# Designing an antibody Fv against a family I36 peptidase inhibitor

The target is a peptidase inhibitor of family I36, from Streptosporangiaceae.

Target sequence: MTSIKRMLQLAAMGGALAAGVTVLPATAAHAANNCDGTYTTYTYEVFCYTSDWDEFRAKVRCYKIGSSSYTTRYGAWTRVGTARSVAKCTTSEEPASGSWLFRNV

Starting Fv, numbered sequentially along each chain: VH: EVQLVQSGAEVKKPGESLKISCKGSGYTFTNNMIGWVRQMPGKGLEWMGYIFAGRSLIRYSEKFKVQVTISADKSISTAYLQWSSLKASDTAMYYCARDGGGSGYGTALAVWGQGTLVTVSS VL: DIVMTQTPLSLSVTPGQPASISCRSSQSLEDSQGISELHWYLQKPGQSPQLLIYEASNRASGVPDRFSGSGSGTDFTLKISRVEAEDVGVYYCMQDAQDPYTFGQGTKVEIK

Predicted complex (target, then binder):
């Protein structure tokens, strides 16, 4: 029996979590993790359908057009199964090297 | 089950062209970057550049920018590294590597091909 | 380019003893969230490199817990608490904080 999704805990939590709470301990990606990442013109968007982790966030490199310079940008920490985490580049940048991170809360 | 399978070893002469391949499987090819890494005999690892086929984004280390061409064919999930005119100094092992996006390792190079040995000698 | 300097370049270790490898970068590897974009790889003899540690301190799946990474900014350390025969190979640190990505020179670990 797969664990219950956290749909029962749809508490409207304001952004109380510190953005500096970083990458979780290296328990690594679990076999049950099921996420997709997609690009738009200026964004990288991640949705995780199922996971043993509580939350995920998008991570993307935003390359300055015509340059090898980039800035790493992140989406919000988002509960698994509830919404996309969206990392946004500026209109002067091109998203590439998209990924995601997990944590427990 | 994510795999990168590279084309076989090559023995070439100076001045010849060459195109080696890296076929990805077990993931959506357009969601990740493929980078190329050179290892000269007895030496360390050198980043050559990468392609992000989903955005047609290609970037080169300055050292390799005019020496090689990086490309991909999305329809067969394959990245390529290409020389128009090989030199003896191109003798090396060449690896392709995929970032960790599909594995949750951020940008770290999570999946590596088995390597393609290229030998260029007269 | 960010220069990555590893010390030592070679290590000969008695089985069961600890090993420690230093990696120093010429510039900070921290991103806007304070995360160090520093990764460790092992290349065993005759094999492709494999990811050990990502973002300075996180073990990849399947990596034994005798491996640990620490440090931030410009100074990083990989430790092996008890070296085993299967740990032989060349260890590389690598940064992807900025293009071009760069590797350290490698540290060859051998068993005495």
């Amino acid at each position: 029996m797969t664990s219950i999704k956290r749909m029962l805990q749809l508490a409207a939590m304001g952004g109380a979590l510190a953005a500096g709470v970083t990458v979780l301990p290296a328990t690594a990606a679990h076999a049950a993790n099921n996420c997709d990442g997609t690009y738009t013109t200026y964004t990288y968007e991640v949705f995780c359908y199922t996971s043993d982790w509580d939350e995920f966030r998008a991570k993307v490199r935003c390359y300055k057009i015509g340059s090898s310079s980039y800035t790493t940008r992140y989406g919000a920490w988002t509960r698994v199964g509830t919404a996309r985490s969206v990392a946004k580049c500026t209109t002067s940048e091109e998203p590439a090297s998209g990924s995601w991170l997990f944590r427990n809360v | 089950e994510v795999q990168l399978v590279q084309s076989g070893a090559e023995v070439k002469k100076p001045g010849e062209s060459l195109k080696i391949s890296c076929k990805g499987s077990g993931y959506t090819f357009t969601n990740n970057m493929i980078g190329w890494v050179r290892q000269m005999p007895g030496k360390g690892l050198e980043w050559m550049g990468y392609i992000f086929a989903g955005r047609s984004l290609i970037r080169y280390s300055e050292k390799f920018k005019v020496q090689v061409t990086i490309s991909a064919d999305k329809s067969i999930s394959t990245a390529y590294l290409q020389w128009s005119s090989l030199k003896a100094s191109d003798t090396a092992m060449y690896y392709c590597a995929r970032d960790g996006g599909g594995s949750g390792y951020g940008t770290a190079l999570a999946v590596w091909g088995q390597g393609t040995l290229v030998t260029v000698s007269s | 380019d960010i220069v990555m300097t590893q010390t030592p370049l070679s290590l000969s270790v008695t089985p069961g003893q600890p090993a420690s490898i230093s990696c120093r970068s010429s510039q900070s590897l921290e991103d806007s969230q304070g995360i160090s974009e520093l990764h460790w790889y092992l290349q065993k003899p005759g094999q492709s490199p494999q990811l050990l540690i990502y973002e300075a301190s996180n073990r990849a799946s399947g990596v034994p817990d005798r491996f640990s990474g620490s440090g931030s900014g410009t100074d990083f350390t990989l430790k092996i608490s008890r070296v085993e025969a299967e740990d032989v190979g060349v260890y590389y640190c690598m940064q992807d904080a900025q293009d071009p990505y760069t590797f350290g020179q490698g540290t060859k670990v051998e068993i005495k």

The structures and binding effects described here, however plausible, are computed rather than measured.

## 1. Light-chain Glu37Phe

The way I see it, light-chain Glu37Phe is a large predicted loss against the starting design, our baseline. This CDR-L1 glutamate forms salt bridges with target Lys59 and Arg61. Phenylalanine yields no reliable complex, probably because it puts a bulky, uncharged ring beside those positive charges. Glutamate stays.

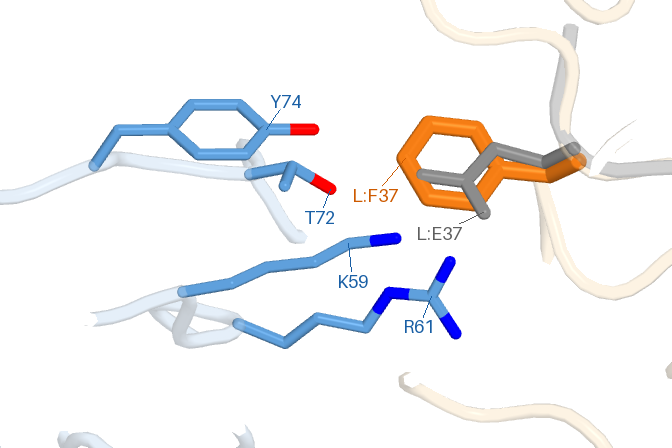
Light-chain Glu37Phe is overlaid on the earlier pose, with the old side chain gray, the new one orange, and target Lys59, Arg61, Thr72 and Tyr74 blue. The close-ups each come from a single predicted structure, whose polar contacts are dashed; the discussion ignores those that don't recur across predictions.

## 2. Heavy-chain Gly101Tyr

The heavy-chain Gly101Tyr variant loses much of its predicted affinity and is dropped. In CDR-H3, this glycine lightly brushes target Gly98, Ser99 and Trp100. The candidate cannot be placed with confidence, suggesting too little room for a ring.

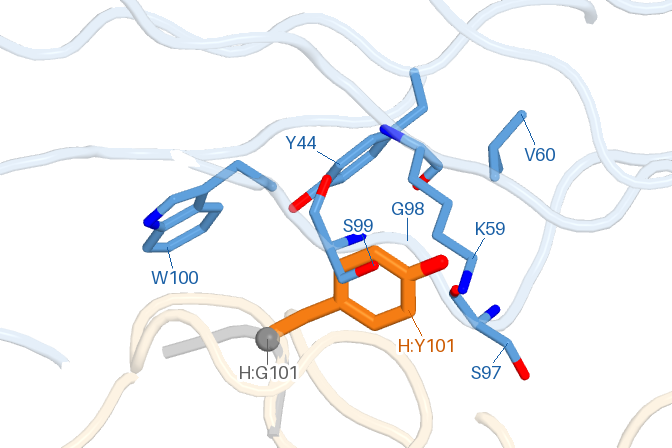
Heavy-chain Gly101Tyr is overlaid on the earlier pose near target Gly98, Ser99 and Trp100.

## 3. Heavy-chain Thr107Asp

With heavy-chain Thr107Asp, the binder's modelled hold loosens sharply. The CDR-H3 threonine rests against target Arg61, while aspartate gives no dependable pose. Light-chain Glu37 and Asp96 already pair with that arginine, so another acid may concentrate too much negative charge. The baseline stands.

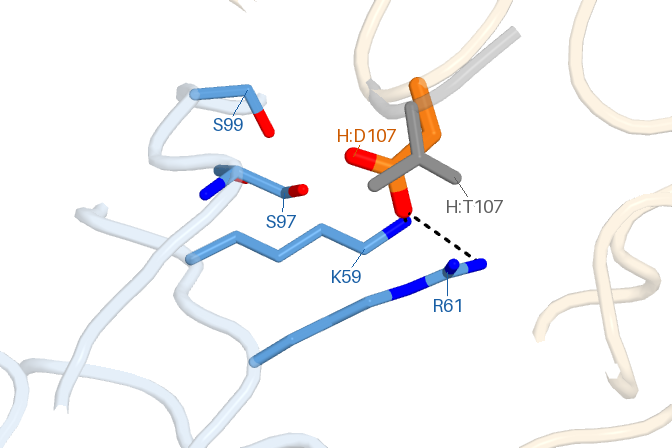
Heavy-chain Thr107Asp is shown with target Lys59, Arg61, Ser97 and Ser99.

## 4. Light-chain Gln33Glu

Here is the call for light-chain Gln33Glu: predicted binding is up. Like glutamine, the CDR-L1 glutamate lies against target Tyr74, but it adds a salt bridge to target Arg57. The likely benefit is a complementary charge with little change in shape. This candidate becomes the baseline.

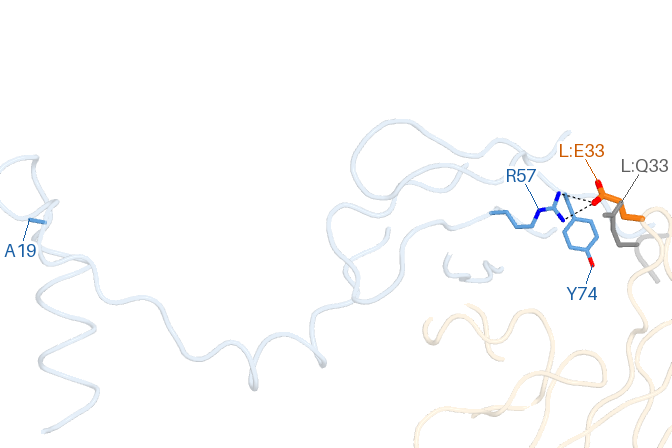
Light-chain Gln33Glu is shown with target Arg57 and Tyr74.

## 5. Heavy-chain Ser103Thr and Thr107Asn, light-chain Asp99Asn

If heavy-chain Ser103Thr and Thr107Asn are tested with light-chain Asp99Asn, the candidate is expected to come out about level with the baseline. Heavy-chain position 103 stays at the fringe, near target Phe102. Heavy-chain Asn107 retains threonine's hydrogen bond to target Lys59 and contact with Arg61, trading packing against Lys59 for a bond to the Ser97 backbone. In CDR-L3, light-chain Asn99 bonds to the backbone of target Ser68, which aspartate only grazed. The new bonds bring no evident net benefit, and the candidate is set aside.

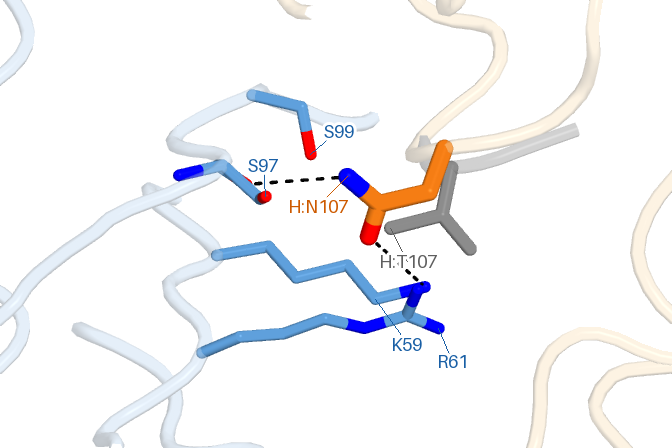
Heavy-chain Thr107Asn is shown with target Lys59, Arg61, Ser97 and Ser99.

## 6. Heavy-chain Arg55Met, light-chain Glu37Asp and Ala97Val

What happens to predicted binding with heavy-chain Arg55Met plus light-chain Glu37Asp and Ala97Val is that it falls steeply. In the baseline, Arg55 of CDR-H2 hydrogen-bonds to the target Pro95 backbone, light-chain Glu37 engages target Lys59, Arg61 and Tyr74, and light-chain Ala97 skims target Tyr70. Methionine cannot donate that bond, and aspartate may be too short, but no trustworthy pose emerges and no single substitution can be blamed. None is kept.

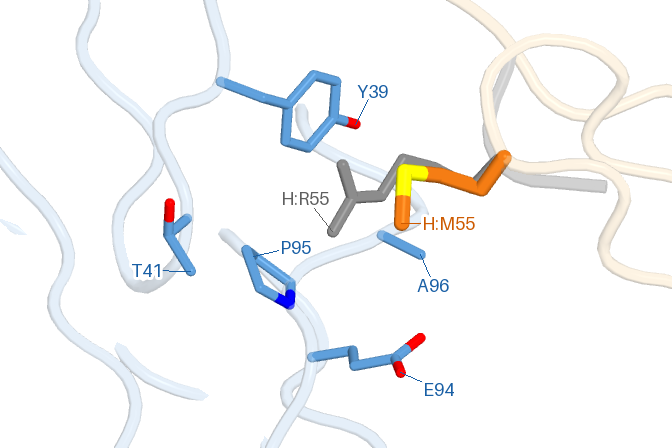
Heavy-chain Arg55Met is overlaid on the earlier pose near target Tyr39, Glu94, Pro95 and Ala96.

## 7. Heavy-chain Gly102Asp and Thr107Asn, light-chain Asp99Asn

As I see it, combining heavy-chain Gly102Asp and Thr107Asn with light-chain Asp99Asn is a predicted gain for binding. The asparagines again bond to the target backbone at Ser97 and Ser68, and heavy-chain position 107 now hydrogen-bonds to target Arg61 instead of Lys59. Heavy-chain Arg55 gains contact with target Glu94.

Comparison with candidate 5 points to adding Gly102Asp or omitting Ser103Thr. Yet heavy-chain Asp102, like glycine, only brushes target Trp100, so the contacts leave the cause unclear. All three substitutions enter the baseline.

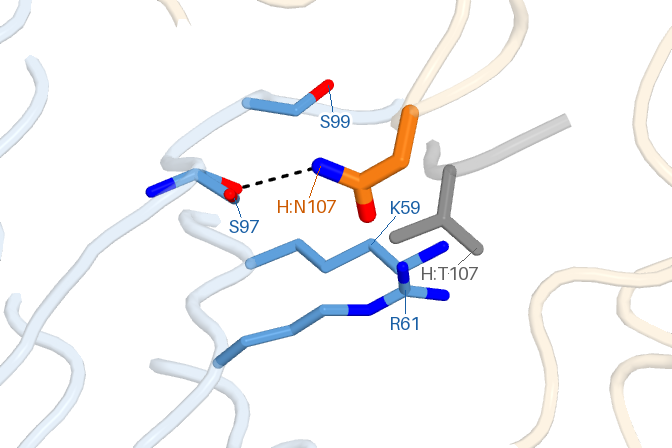
Heavy-chain Thr107Asn appears among target Lys59, Arg61, Ser97 and Ser99.

## 8. Light-chain Asp31Met

The light-chain Asp31Met variant is predicted to lose affinity. The CDR-L1 aspartate sits against target Tyr74 and hydrogen-bonds to it, whereas methionine makes only glancing contact with target Thr72 and Tyr74. Losing that short polar link probably explains the decline, and aspartate stays.

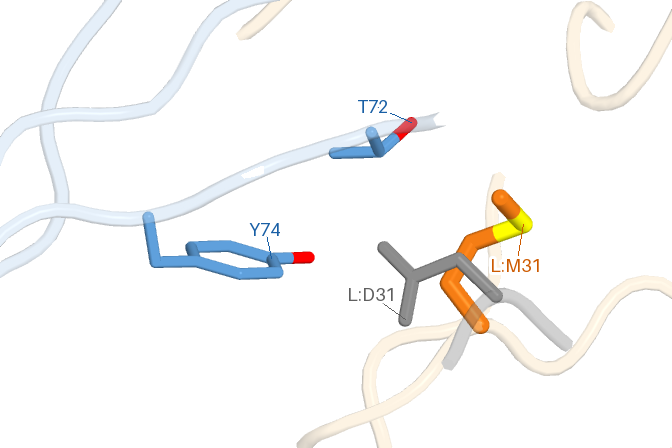
Light-chain Asp31Met is shown near target Thr72 and Tyr74, with the old binder overlaid on the new pose.

## 9. Light-chain Gln98Lys

With light-chain Gln98Lys, the computed hold on the target is essentially unchanged. A hydrogen bond from this CDR-L3 residue's backbone to target Tyr70 gives way to a faint contact, suggesting that the bond contributes little. The baseline keeps glutamine.

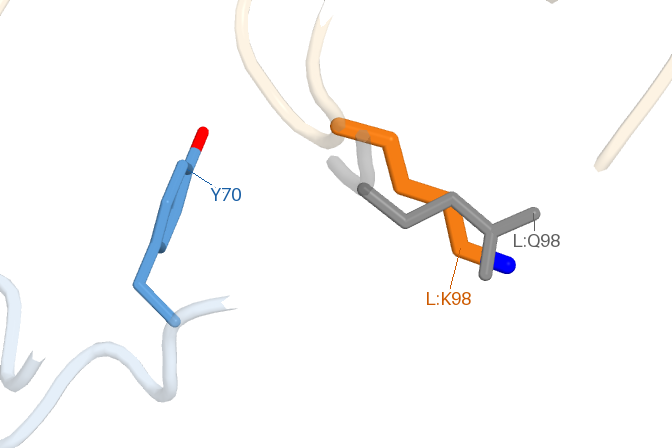
Light-chain Gln98Lys is shown with target Tyr70.

## 10. Heavy-chain Gly106Tyr

The call for heavy-chain Gly106Tyr is that predicted binding is far down. The glycine backbone in CDR-H3 hydrogen-bonds to target Ser99, and with tyrosine no convincing complex forms. A large side chain plausibly blocks this close approach or distorts the loop. Glycine stays.

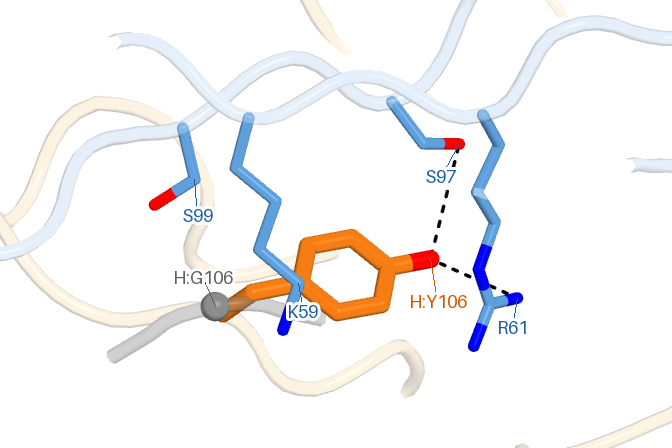
Heavy-chain Gly106Tyr is shown with target Lys59, Arg61, Ser97 and Ser99.

## 11. Light-chain Asp31Phe

If light-chain Asp31Phe is tested, it is expected to finish far behind the baseline. Aspartate's hydrogen bond to target Tyr74 disappears, the ring settles against target Tyr70 and Thr72, and the binder shifts. Light-chain Ile35 gains contact with target Leu101, but heavy-chain Asn31 loses its bond to target Tyr39, and light-chain Tyr101 its packing against target Tyr70. As with methionine, a larger nonpolar group seems a poor substitute, and it is discarded.

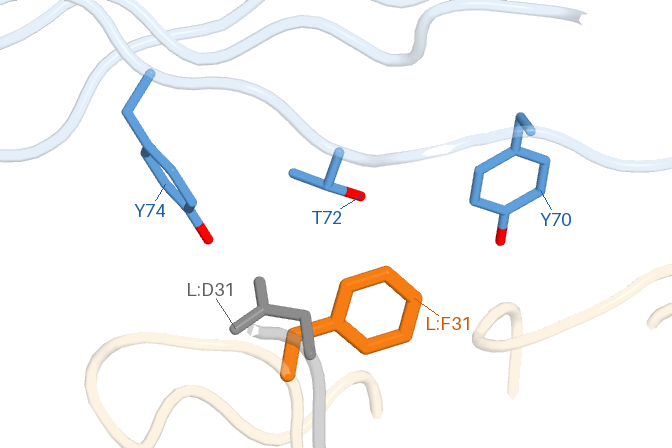
Light-chain Asp31Phe is shown near target Tyr70, Thr72 and Tyr74, with the old binder overlaid on the new pose.

## 12. Heavy-chain Leu57Phe

What happens to modelled binding with heavy-chain Leu57Phe is that it stays about where it was. The CDR-H2 ring keeps leucine's contact with target Tyr63 and also reaches Glu94 and Ala96. Light-chain Asn99 gains packing against target Ser68, while heavy-chain Asn31 loses its bond to target Tyr39. These changes may cancel, and leucine is retained.

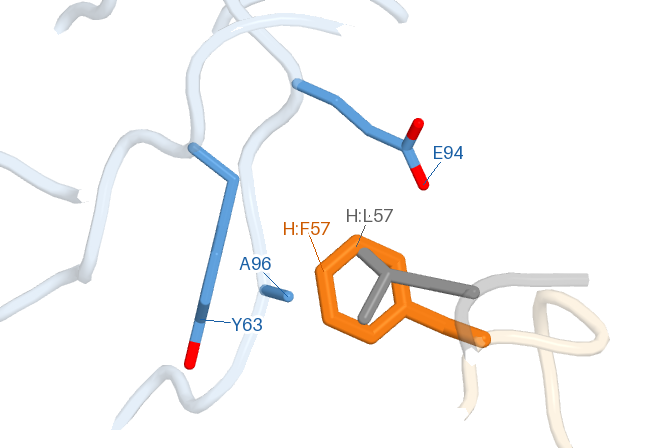
Heavy-chain Leu57Phe is shown with target Tyr63, Glu94 and Ala96.

## 13. Heavy-chain Tyr105Ile

The way I see it, heavy-chain Tyr105Ile is a gain for predicted binding. Tyrosine hardly reaches target Ser99, but now heavy-chain Ile105 and Gly106 both form backbone-to-backbone hydrogen bonds with target Trp100. Beta-branched isoleucine favors extended conformations, which may help CDR-H3 align with this strand. That apparently outweighs losing heavy-chain interactions elsewhere: Asn31's bond to target Tyr39, Tyr50's packing against target Tyr63, and Asn107's bond to target Arg61. Isoleucine joins the baseline.

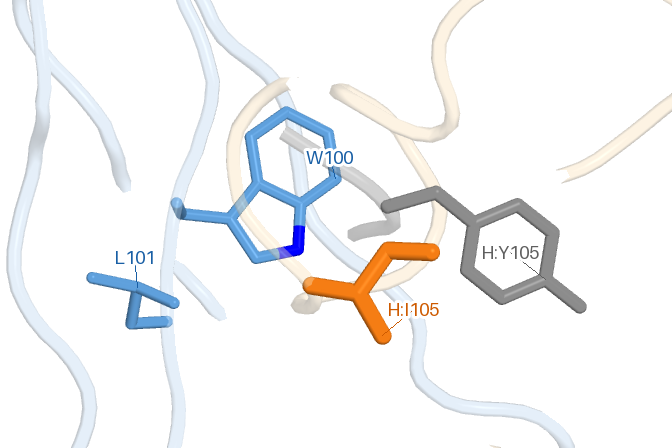
Heavy-chain Tyr105Ile is shown with target Trp100 and Leu101.

## 14. Light-chain Gln98Lys

On this baseline, the light-chain Gln98Lys variant roughly keeps its predicted affinity. Both residues merely skim target Tyr70, consistent with a peripheral position. Lysine is again left out.

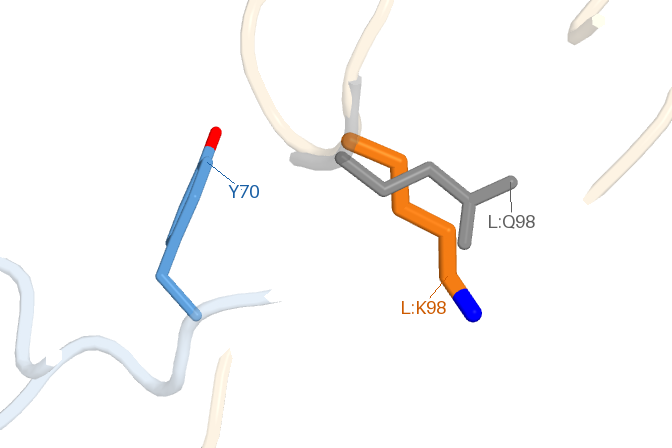
Light-chain Gln98Lys appears beside target Tyr70.

## 15. Heavy-chain Arg59Gly

With heavy-chain Arg59Gly, the binder's predicted hold tightens. The CDR-H2 arginine bonds to the target Ser67 backbone and leans on Ser68, which glycine scarcely reaches. However, heavy-chain Tyr50 regains packing against target Tyr63 and moves its hydrogen bond from there to Ser68, while heavy-chain Asn31 recovers its bond to target Tyr39. Removing the long side chain may let its neighbors settle. Glycine is carried forward.

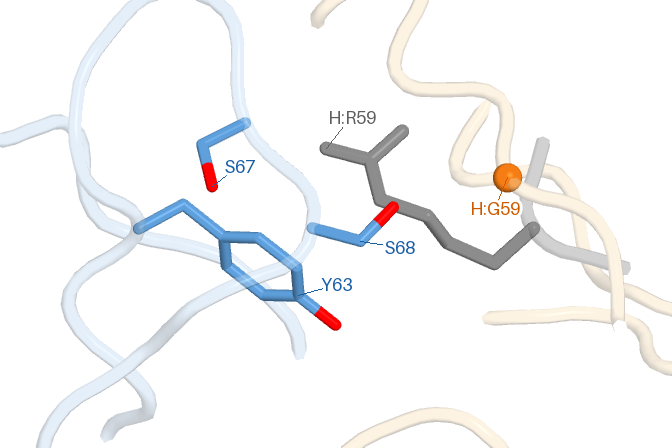
Heavy-chain Arg59Gly is shown with target Tyr63, Ser67 and Ser68.

## 16. Heavy-chain Gly101Asp, light-chain Ser32Val and Ala97Tyr

Here is the call for heavy-chain Gly101Asp with light-chain Ser32Val and Ala97Tyr: predicted binding is about flat. Heavy-chain position 101 and light-chain position 97 remain marginal contacts, and valine forfeits serine's bond to the target Thr72 backbone. Light-chain Glu37 gains a bond to target Tyr74, heavy-chain Asn107 trades its bond to target Lys59 for packing, and heavy-chain Asp102 loses packing against target Trp100. The effects may offset one another, and the baseline stands.

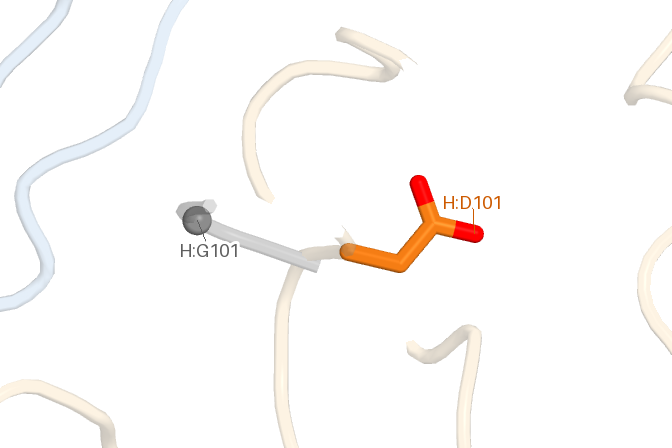
Heavy-chain Gly101Asp is shown with the old binder overlaid on the new pose and no target residue near enough to draw.

## What the predictions favor

Candidate 15 is the best overall, with far better predicted binding than the start. It carries heavy-chain Arg59Gly, Gly102Asp, Tyr105Ile and Thr107Asn, plus light-chain Gln33Glu and Asp99Asn.

Final sequence: VH: EVQLVQSGAEVKKPGESLKISCKGSGYTFTNNMIGWVRQMPGKGLEWMGYIFAGRSLIGYSEKFKVQVTISADKSISTAYLQWSSLKASDTAMYYCARDGGDSGIGNALAVWGQGTLVTVSS VL: DIVMTQTPLSLSVTPGQPASISCRSSQSLEDSEGISELHWYLQKPGQSPQLLIYEASNRASGVPDRFSGSGSGTDFTLKISRVEAEDVGVYYCMQDAQNPYTFGQGTKVEIK

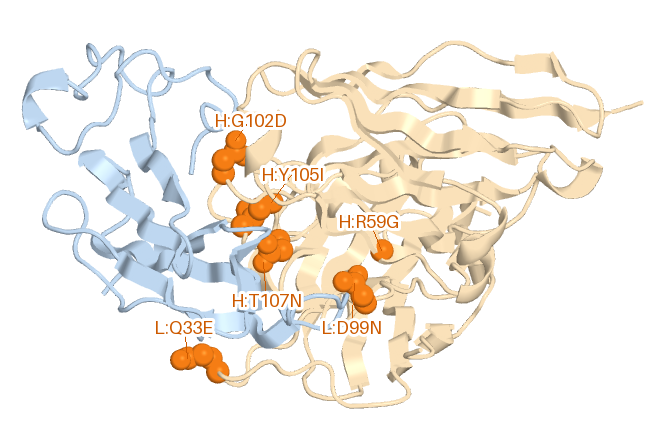
The final complex shows the target in pale blue and the binder in pale orange, with side chains that differ from the start as orange spheres.

On the light chain, the predictions favor well-placed acids: Glu33 for target Arg57, and Glu37, Glu55 and Asp96 around target Lys59 and Arg61. They also favor a short hydrogen-bonding residue, light-chain Asp31, beside target Tyr74.

On the heavy chain, they favor Ile105 and Gly106, which appear to let the loop backbone meet target Trp100. Tyr50, Phe52 and Leu57 supply aromatic and aliphatic packing around target Tyr63, Tyr39 and Ala96, heavy-chain Arg55 bonds to the target backbone, and glycine is preferred to arginine at heavy-chain 59. Neutral asparagines at heavy-chain 107 and light-chain 99 also reach the target backbone, though their individual value is unresolved.

The substitutions to avoid, by these predictions, are bulky rings at heavy-chain 101 and 106 or light-chain 37, large nonpolar residues at light-chain 31, and aspartate at heavy-chain 107, where the nearby target charges already have partners.